A phenylalanine on a loop of bacterial ribosome-binding factor A offers its aromatic ring to an approaching binder. That protein is our target, and the binder is a nanobody.

Target sequence: MMQYRADRLAHELRNEISYIIARELKDPRVGFATITTARVSPDLRHARVFVSVFGPSEQQKETLAALNRAVGFIRRQLSGRLKLRHCPELQFAFDDSIERGAKMDELLAEVNQEQKAADSAATESDSES

Starting nanobody: EVQLVESGGGVVQPGGSLRLSCAASGFIFGHYVMSWVRQAPGKGPEWVSAINQNGGEIYYADSVKGRFTISRDNSKNTLYLQMNSLRPEDTALYYCAKPAGWYGRGYFYISSQGTLVTVSS

Predicted starting complex, target first:
């Protein structure tokens, strides 16, 4: 029951924060950030918001810092949009989960092996190059 | 489940044009920074281009600047890559990529399919 309610708020936070960073936060440093997921404490007072950032390592660190500096602004937007009794404290963190994704080099190596096998099997259907 | 389906590849002569499409499903497309990645025969993977959620920020690799244009239509859940002035070195398998949660450029979701672009006489 408590976990179920926290899960709903987490889903709402993820969606609304995605909107806010794309449309309301006028800071180019956050332009390549994606909100991947959020986790909300059982008492609904704290949320950790996970981000994935396209770009070099230095730019990614700057993006995360900019998001964490903007927590006050983002919380004000959230309160108006979600009509929360209490908006949770927010902390942005890099998403370090690999369960749904893969490193580029590892995935592309795997895809190359699959593509090579598929090309061999589909040679008769692949008439042009 | 997340699905990314690329199309629009083919064989074209140098100087020609192709438009790649990526149909996305299984996630809220408009919430994601999206990108194109390519891998040429015998070479490592290369990030070609990226576009943020509303198109306000765009990245191009130096090798394609001025020739390629990335765009998206969030109402159709579709990512595009317009490729003009194609060169033999653009020959590659092209993939669209969705952020997958890991830190850095190397962390993304990609289908196993891709779409093949061959630039040859």
């Amino acid at each position: 029951m408590m976990q179920y309610r926290a899960d709903r708020l987490a889903h709402e936070l993820r969606n609304e924060i995605s909107y806010i960073i794309a449309r309301e936060l006028k800071d180019p440093r956050v332009g390549f950030a994606t909100i991947t997921t959020a986790r909300v404490s059982p008492d609904l007072r704290h949320a950790r918001v996970f981000v994935s950032v396209f770009g070099p390592s230095e730019q990614q660190k700057e993006t995360l810092a900019a998001l964490n500096r903007a927590v006050g602004f983002i919380r004000r937007q959230l309160s108006g949009r979600l009509k929360l009794r209490h908006c949770p404290e927010l902390q942005f963190a890099f998403d370090d989960s690999i369960e749904r994704g893969a490193k580029m080099d590892e995935l592309l190596a795997e895809v190359n092996q699959e593509q090579k096998a598929a090309d061999s099997a589909a040679t008769e259907s692949d008439s042009e190059s | 489940e997340v699905q990314l389906v690329e199309s629009g590849g083919g064989v074209v002569q140098p100087g020609g044009s192709l438009r790649l499409s990526c149909a996305a499903s299984g996630f809220i497309f408009g919430h994601y920074v999206m990108s194109w990645v390519r891998q040429a025969p015998g070479k490592g993977p290369e990030w070609v281009s990226a576009i943020n959620q509303n198109g306000g920020e765009i990245y191009y690799a130096d090798s394609v600047k001025g020739r390629f244009t990335i765009s998206r239509d969030n109402s159709k859940n579709t990512l595009y890559l317009q490729m003009n002035s194609l060169r033999p070195e653009d020959t590659a398998l092209y993939y669209c990529a969705k952020p997958a949660g890991w830190y850095g450029r190397g962390y993304f979701y990609i289908s196993s399919q891709g779409t093949l672009v061959t630039v040859s006489s």

The phenylalanine is the target's Phe32. The site also takes in Phe54 on another loop, a strand carrying Ala33 and Thr34, and a helix presenting Arg14, Asn15, Ser18, Tyr19 and Ala22. Numbering runs sequentially along each chain and follows no antibody scheme.

All structures and binding changes here are computed rather than measured, and reflect how a predictive model rates each variant's interface. Each variant is made from, and compared with, the best design so far, called the reference.

## Variant 1: N52L

What happens when Asn52, in the nanobody's second binding loop (CDR2), becomes a similarly sized but nonpolar leucine?

Prediction: N52L ranks lower than the starting design. The binder's Asn52 forms a hydrogen bond to the backbone of the target's Gly31, which a leucine side chain cannot do. Losing that bond is a plausible cause, although the variant cannot be placed reliably on the target. The edit is dropped.

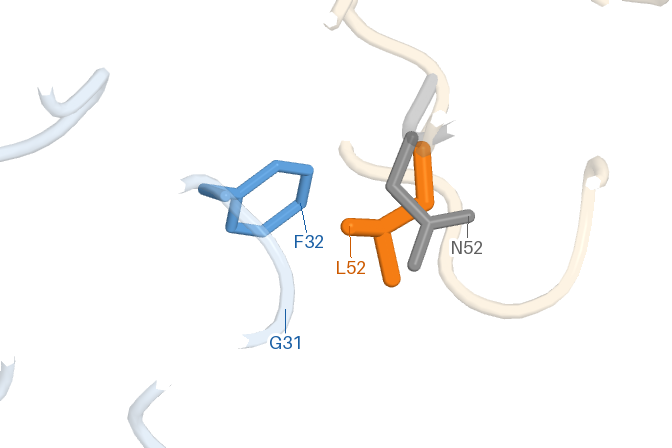
N52L is laid onto the earlier design's pose, with the old side chain in gray, the new one in orange and the target's Gly31 and Phe32 in blue. The close-ups each come from a single predicted structure, whose polar contacts are dashed; the text counts only contacts that most of the models share.

## Variant 2: N52S

How does a small polar serine fare at the same position?

Prediction: N52S is predicted to diminish binding. No dependable binding geometry emerges. Serine can form hydrogen bonds, but it is shorter than asparagine and may not reach the target's Gly31. Together, the two edits suggest that this spot calls for both the polarity and the reach of the amide, and the binder keeps Asn52.

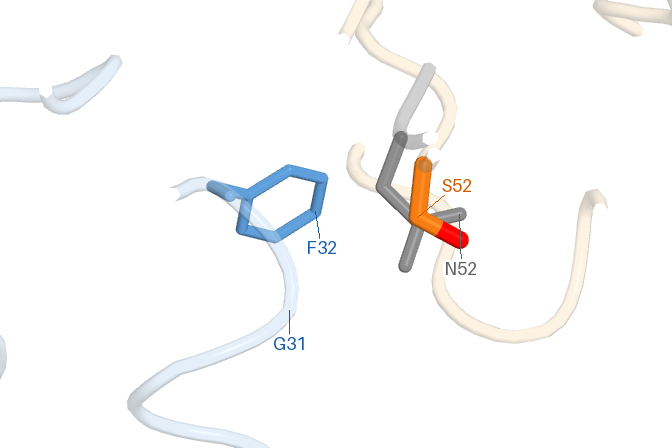
N52S is shown beside the target's Gly31 and Phe32.

## Variant 3: I58V

What follows from trimming one carbon off the binder's Ile58, at the far end of CDR2, to leave valine?

Prediction: With I58V, predicted affinity is lower. Isoleucine only grazes the target's Phe32, and the variant's placement is uncertain, so the contacts do not explain the result. The starting design remains the reference.

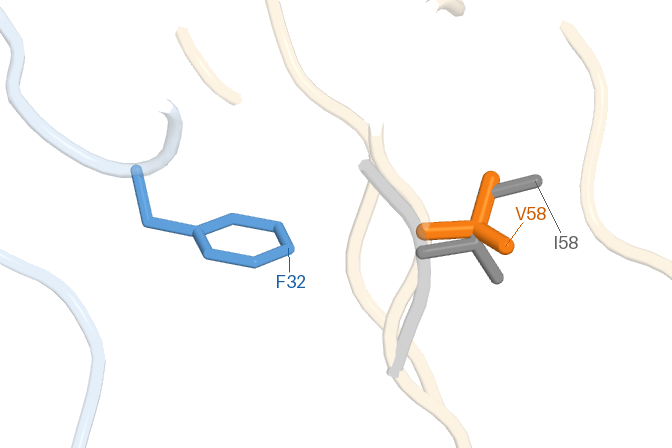
I58V appears with the target's Phe32.

## Variant 4: E57S

Next door, what is the effect of exchanging the binder's charged Glu57 for serine?

Prediction: E57S ranks far higher. Both side chains rest against the target's Gly31 and Phe32, but the nanobody shifts its position. A glycine and an aromatic ring offer little to compensate a partly buried carboxylate, so removing the charge may let the surfaces meet at less cost. E57S is carried forward in the new reference.

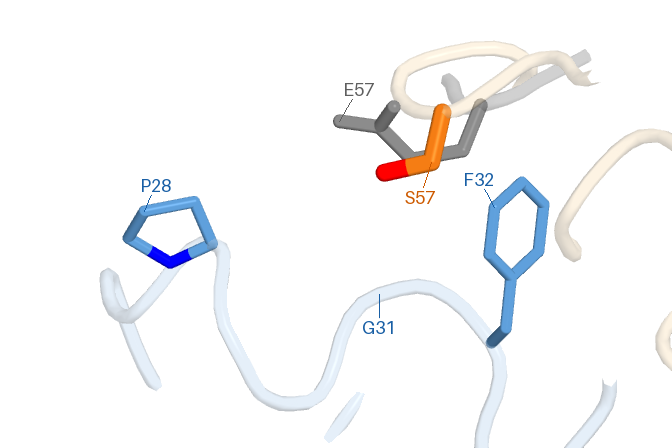
E57S is drawn with the target's Pro28, Gly31 and Phe32.

## Variant 5: G30E

Suppose Gly30, in the binder's first binding loop (CDR1), becomes glutamate. Where does that variant rank?

Prediction: G30E ranks about level with the reference. Glycine has no consistent partner on the target, whereas glutamate forms a salt bridge with the target's Arg23. The pose also moves, and the binder's Tyr107 loses its contact with the target's Ile98. Gain and loss may cancel, and the reference is unchanged.

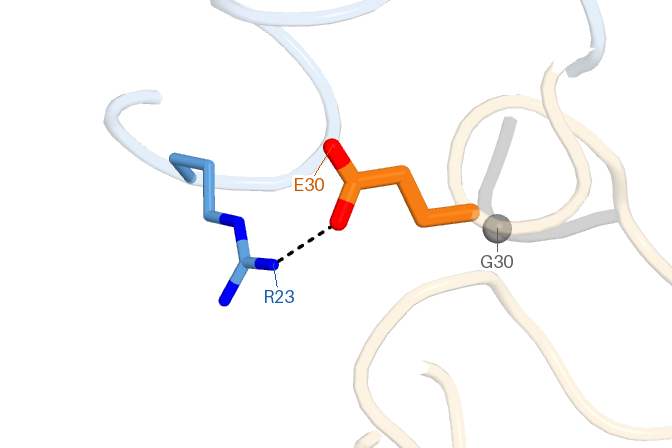
G30E is shown with the target's Arg23.

## Variant 6: P99S

Pro99 sits near the start of the binder's third binding loop (CDR3). What does serine do in its place?

Prediction: The predicted effect of P99S is strongly negative. Proline lies against Thr34 on the target's strand, while the serine variant finds no convincing pose. Proline offers a nonpolar ring and restricts the backbone, and either property could help seat this loop. Pro99 stays.

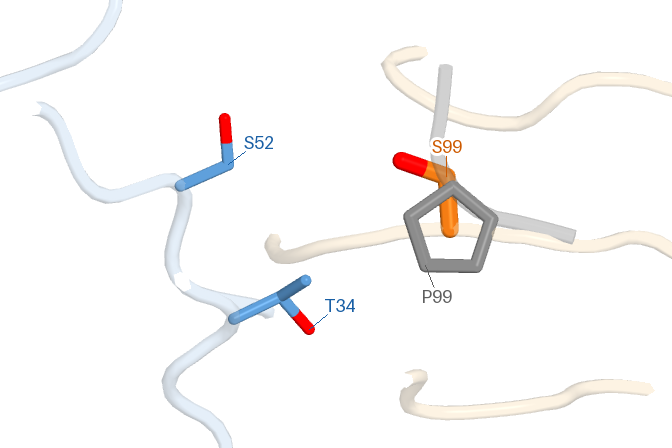
P99S appears alongside the target's Thr34 and Ser52.

## Variant 7: I58V

With serine now at binder position 57, how does valine at position 58 compare?

Prediction: I58V ranks far worse than the reference. As before, Ile58 makes only glancing contact with the target's Phe32, and the valine variant has no reliable placement. Isoleucine may support the shape of CDR2 from within the nanobody, though the contacts cannot establish this. Ile58 is retained.

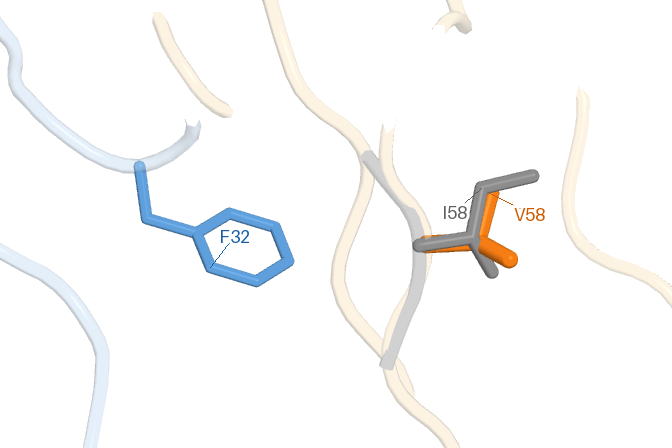
I58V is laid onto the earlier design's pose, next to the target's Phe32.

## Variant 8: H31K

Back in CDR1, what comes of turning the binder's His31 into lysine?

Prediction: H31K is predicted to diminish binding sharply. In the reference, His31 hydrogen-bonds to the target's Arg14 and leans on Asn15 and Ser18 of the same helix. How the variant would sit is unclear, but a long, positively charged side chain near that arginine could be repelled by it. The edit is set aside.

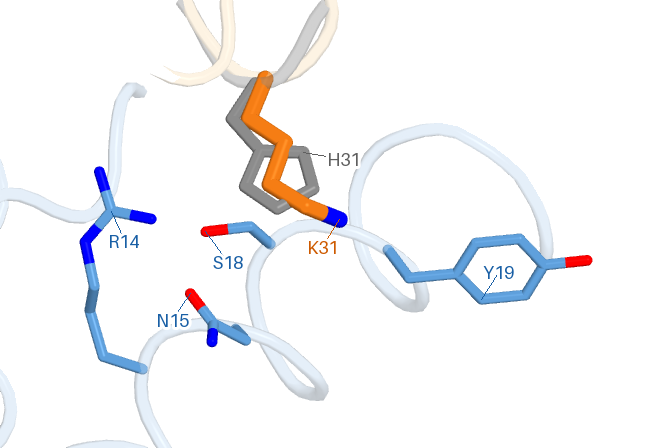
H31K is overlaid on the earlier design's pose with the target's Arg14, Asn15, Ser18 and Tyr19.

## Variant 9: Y59F

What if the binder's Tyr59, at the edge of CDR2, gives up its hydroxyl to become phenylalanine?

Prediction: Y59F leaves predicted affinity about the same. Although the pose adjusts, either ring nestles against the target's Phe32 and Phe54. This suggests that the ring does the work in this aromatic cluster and the hydroxyl adds little. The reference keeps tyrosine.

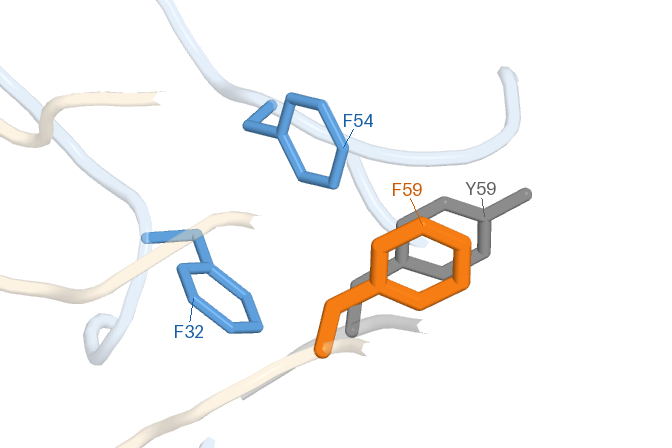
Y59F is shown with the target's Phe32 and Phe54.

## Variant 10: V33N

How does the design respond when Val33, in the binder's CDR1, becomes asparagine?

Prediction: Predicted affinity is much lower with V33N. Valine presses its side chain against the target's Phe32 while its backbone hydrogen-bonds to the target's Thr34. The variant yields no trustworthy pose. Asparagine could in principle keep the backbone bond, so the likelier problem is a polar amide where a nonpolar group met the ring. Val33 stays.

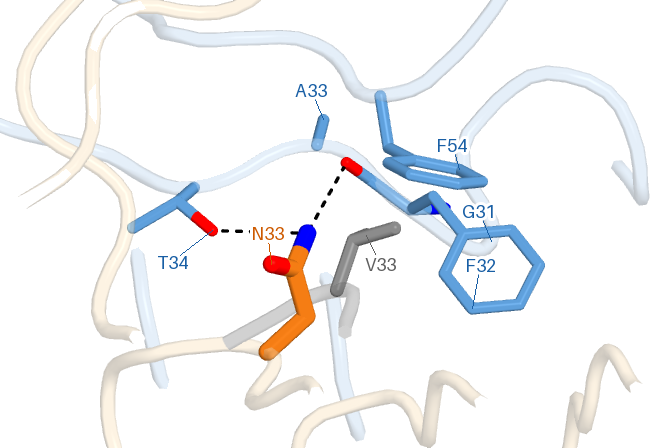
V33N is drawn among the target's Gly31, Phe32, Ala33, Thr34 and Phe54.

## Variant 11: P99T

What should we expect from threonine, a branched relative of serine, in place of the binder's Pro99?

Prediction: P99T ranks far lower. The nanobody repositions, and proline's packing against the target's Thr34 gives way to faint contacts with the target's Thr34, Ser52 and Phe54. Since neither serine nor threonine stands in for proline, the ring's shape or rigidity probably matters. The reference keeps Pro99.

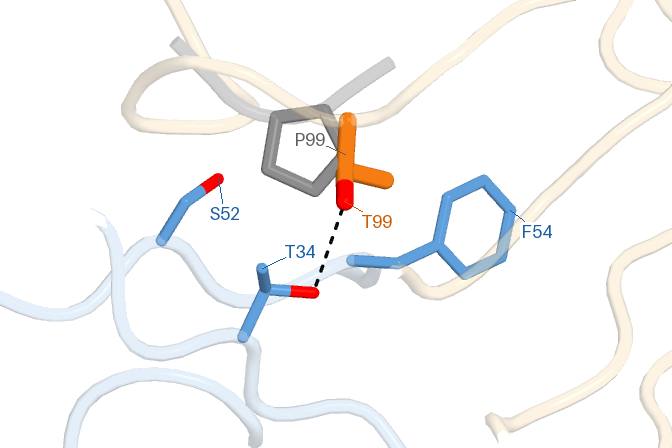
P99T appears with the target's Thr34, Ser52 and Phe54.

## Variant 12: Y59W

And if the binder's Tyr59 takes on the double ring of tryptophan?

Prediction: The predicted effect of Y59W is negative. Tryptophan still meets the target's Phe32 and Phe54, and in the altered pose the binder's Trp102 even gains a contact with the target's Asp96. The contacts alone therefore do not account for the drop. Perhaps the bulkier ring fits less comfortably than that of tyrosine or phenylalanine. The edit is not kept.

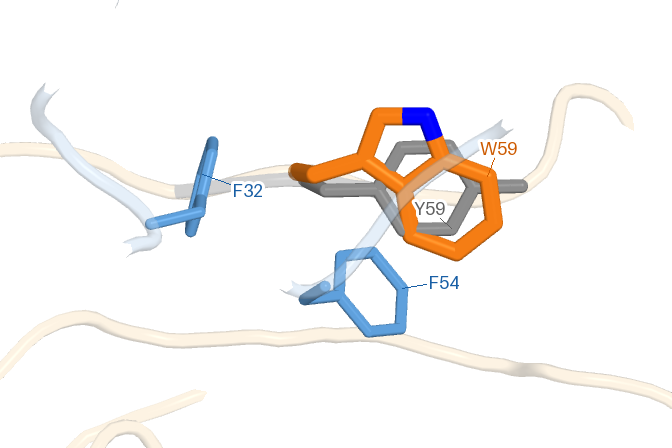
Y59W is shown with the target's Phe32 and Phe54, with the old binder laid onto the new pose.

## Variant 13: S57Y

Where does a variant land with a large aromatic tyrosine in place of the binder's Ser57?

Prediction: S57Y has an essentially neutral predicted effect. Tyrosine keeps the contacts with the target's Gly31 and Phe32 and also reaches its Pro28. As the pose changes, however, the binder's Asn52 loses its hydrogen bond to the target's Gly31, and the binder's Tyr107 leaves the target's Ile98. The added packing may offset those losses.

That two residues so different in size rank alike suggests that glutamate's drawback here is charge more than bulk. Ser57 remains in the reference.

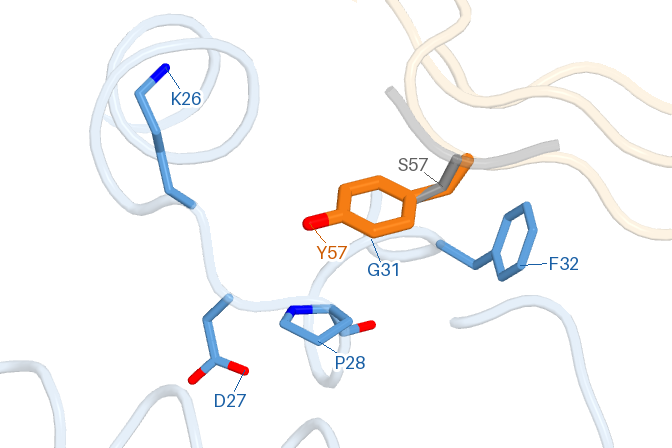
S57Y is drawn with the target's Lys26, Asp27, Pro28, Gly31 and Phe32.

## Variant 14: H31T

What does a compact, uncharged threonine do in place of the binder's His31?

Prediction: H31T is predicted to boost binding. Threonine preserves the hydrogen bond to the target's Arg14 and the contact with its Ser18. The contact with the target's Asn15 disappears, and as the nanobody resettles, its Tyr107 parts from the target's Ile98.

No added contact explains the gain. One reading, consistent with the lysine result, is that a short, neutral hydrogen-bonding group fits more easily against this helix. H31T joins E57S in the reference.

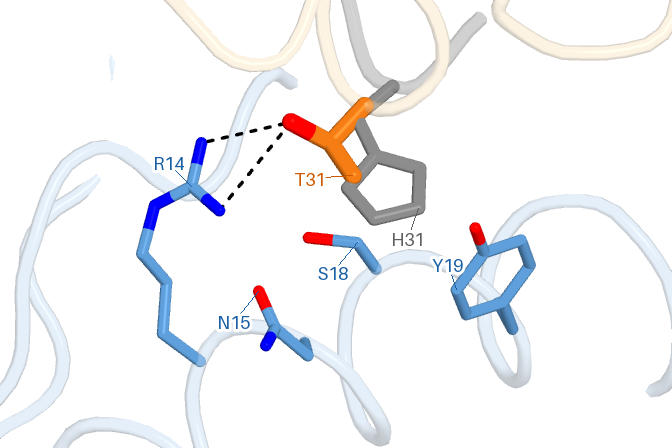
H31T appears beside the target's Arg14, Asn15, Ser18 and Tyr19.

## Variant 15: Y32S

One step along CDR1, how does serine compare with the binder's Tyr32?

Prediction: Y32S ranks much worse. Tyrosine lies against both Arg14 on the target's helix and Thr34 on its strand. Serine is probably too small to span them, though the modelled complex is too uncertain to show what it does instead. Tyr32 is retained.

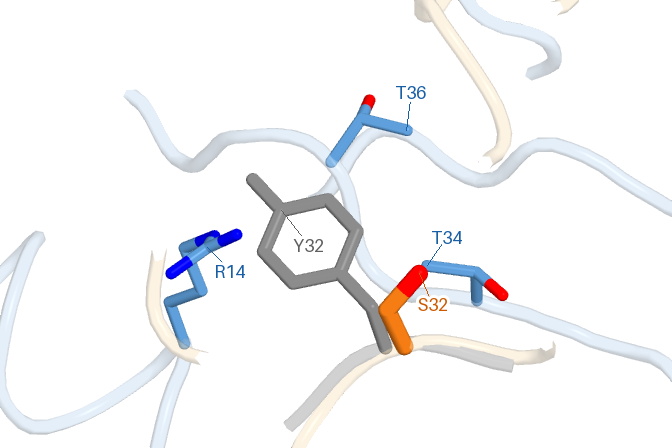
Y32S is shown with the target's Arg14, Thr34 and Thr36.

## Variant 16: G30E

With threonine at binder position 31, what is the effect of changing Gly30 to glutamate?

Prediction: With G30E, predicted affinity is higher. Where glycine has no lasting contact, glutamate now both hydrogen-bonds to the target's Tyr19 and lies against it. The pose shifts, and the binder's Ser112 comes into contact with the target's Lys103.

Beside the binder's His31, the same edit pairs with the target's Arg23 and makes little difference. The neighbouring threonine may therefore change which partner glutamate can reach. G30E is carried forward.

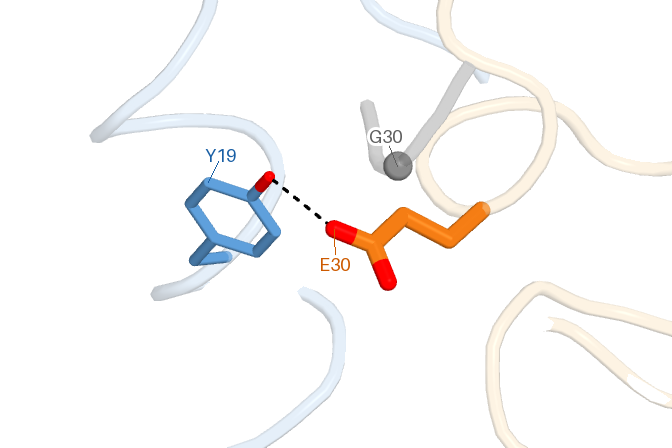
G30E is drawn with the target's Tyr19.

## What the target asks of a binder

The best design overall carries G30E/H31T/E57S. It ranks far higher than the starting nanobody, and its interface is predicted with confidence.

Final sequence: EVQLVESGGGVVQPGGSLRLSCAASGFIFETYVMSWVRQAPGKGPEWVSAINQNGGSIYYADSVKGRFTISRDNSKNTLYLQMNSLRPEDTALYYCAKPAGWYGRGYFYISSQGTLVTVSS

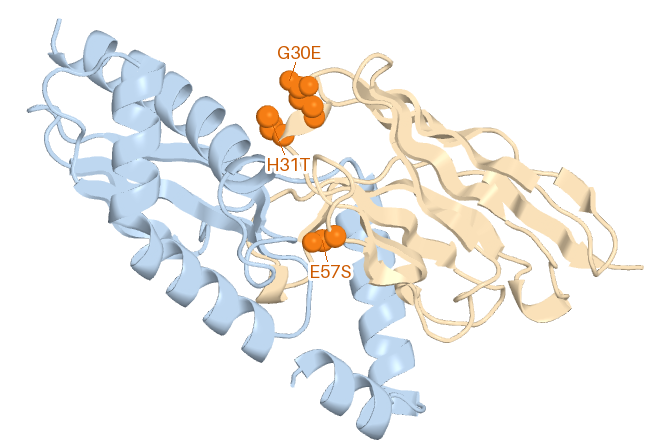
The whole final complex is shown with the target in pale blue, the binder in pale orange and the side chains of G30E/H31T/E57S as orange spheres.

Around the target's Phe32 and Phe54, the predictions favor nonpolar surfaces of moderate size: valine at binder position 33 and a single aromatic ring, tyrosine or phenylalanine, at 59. By the target's Gly31, they favor the binder's hydrogen-bonding Asn52 and an uncharged residue, serine or tyrosine, at 57. The binder's Tyr32 and Pro99 cover the target's Thr34, and the binder's Ile58 is preferred despite its slight contact. Along the target's helix, the favored pair is the binder's Thr31, bonding to Arg14, with Glu30 reaching Tyr19. The glutamate's predicted benefit appears only with that threonine in place.

On the binder, the predictions argue against lysine at 31, glutamate at 57, a polar amide at 33 and tryptophan at 59. They also disfavor shrinking Tyr32 or Ile58, exchanging Asn52 for leucine or serine, and giving up the ring of Pro99 for a small hydroxyl-bearing side chain.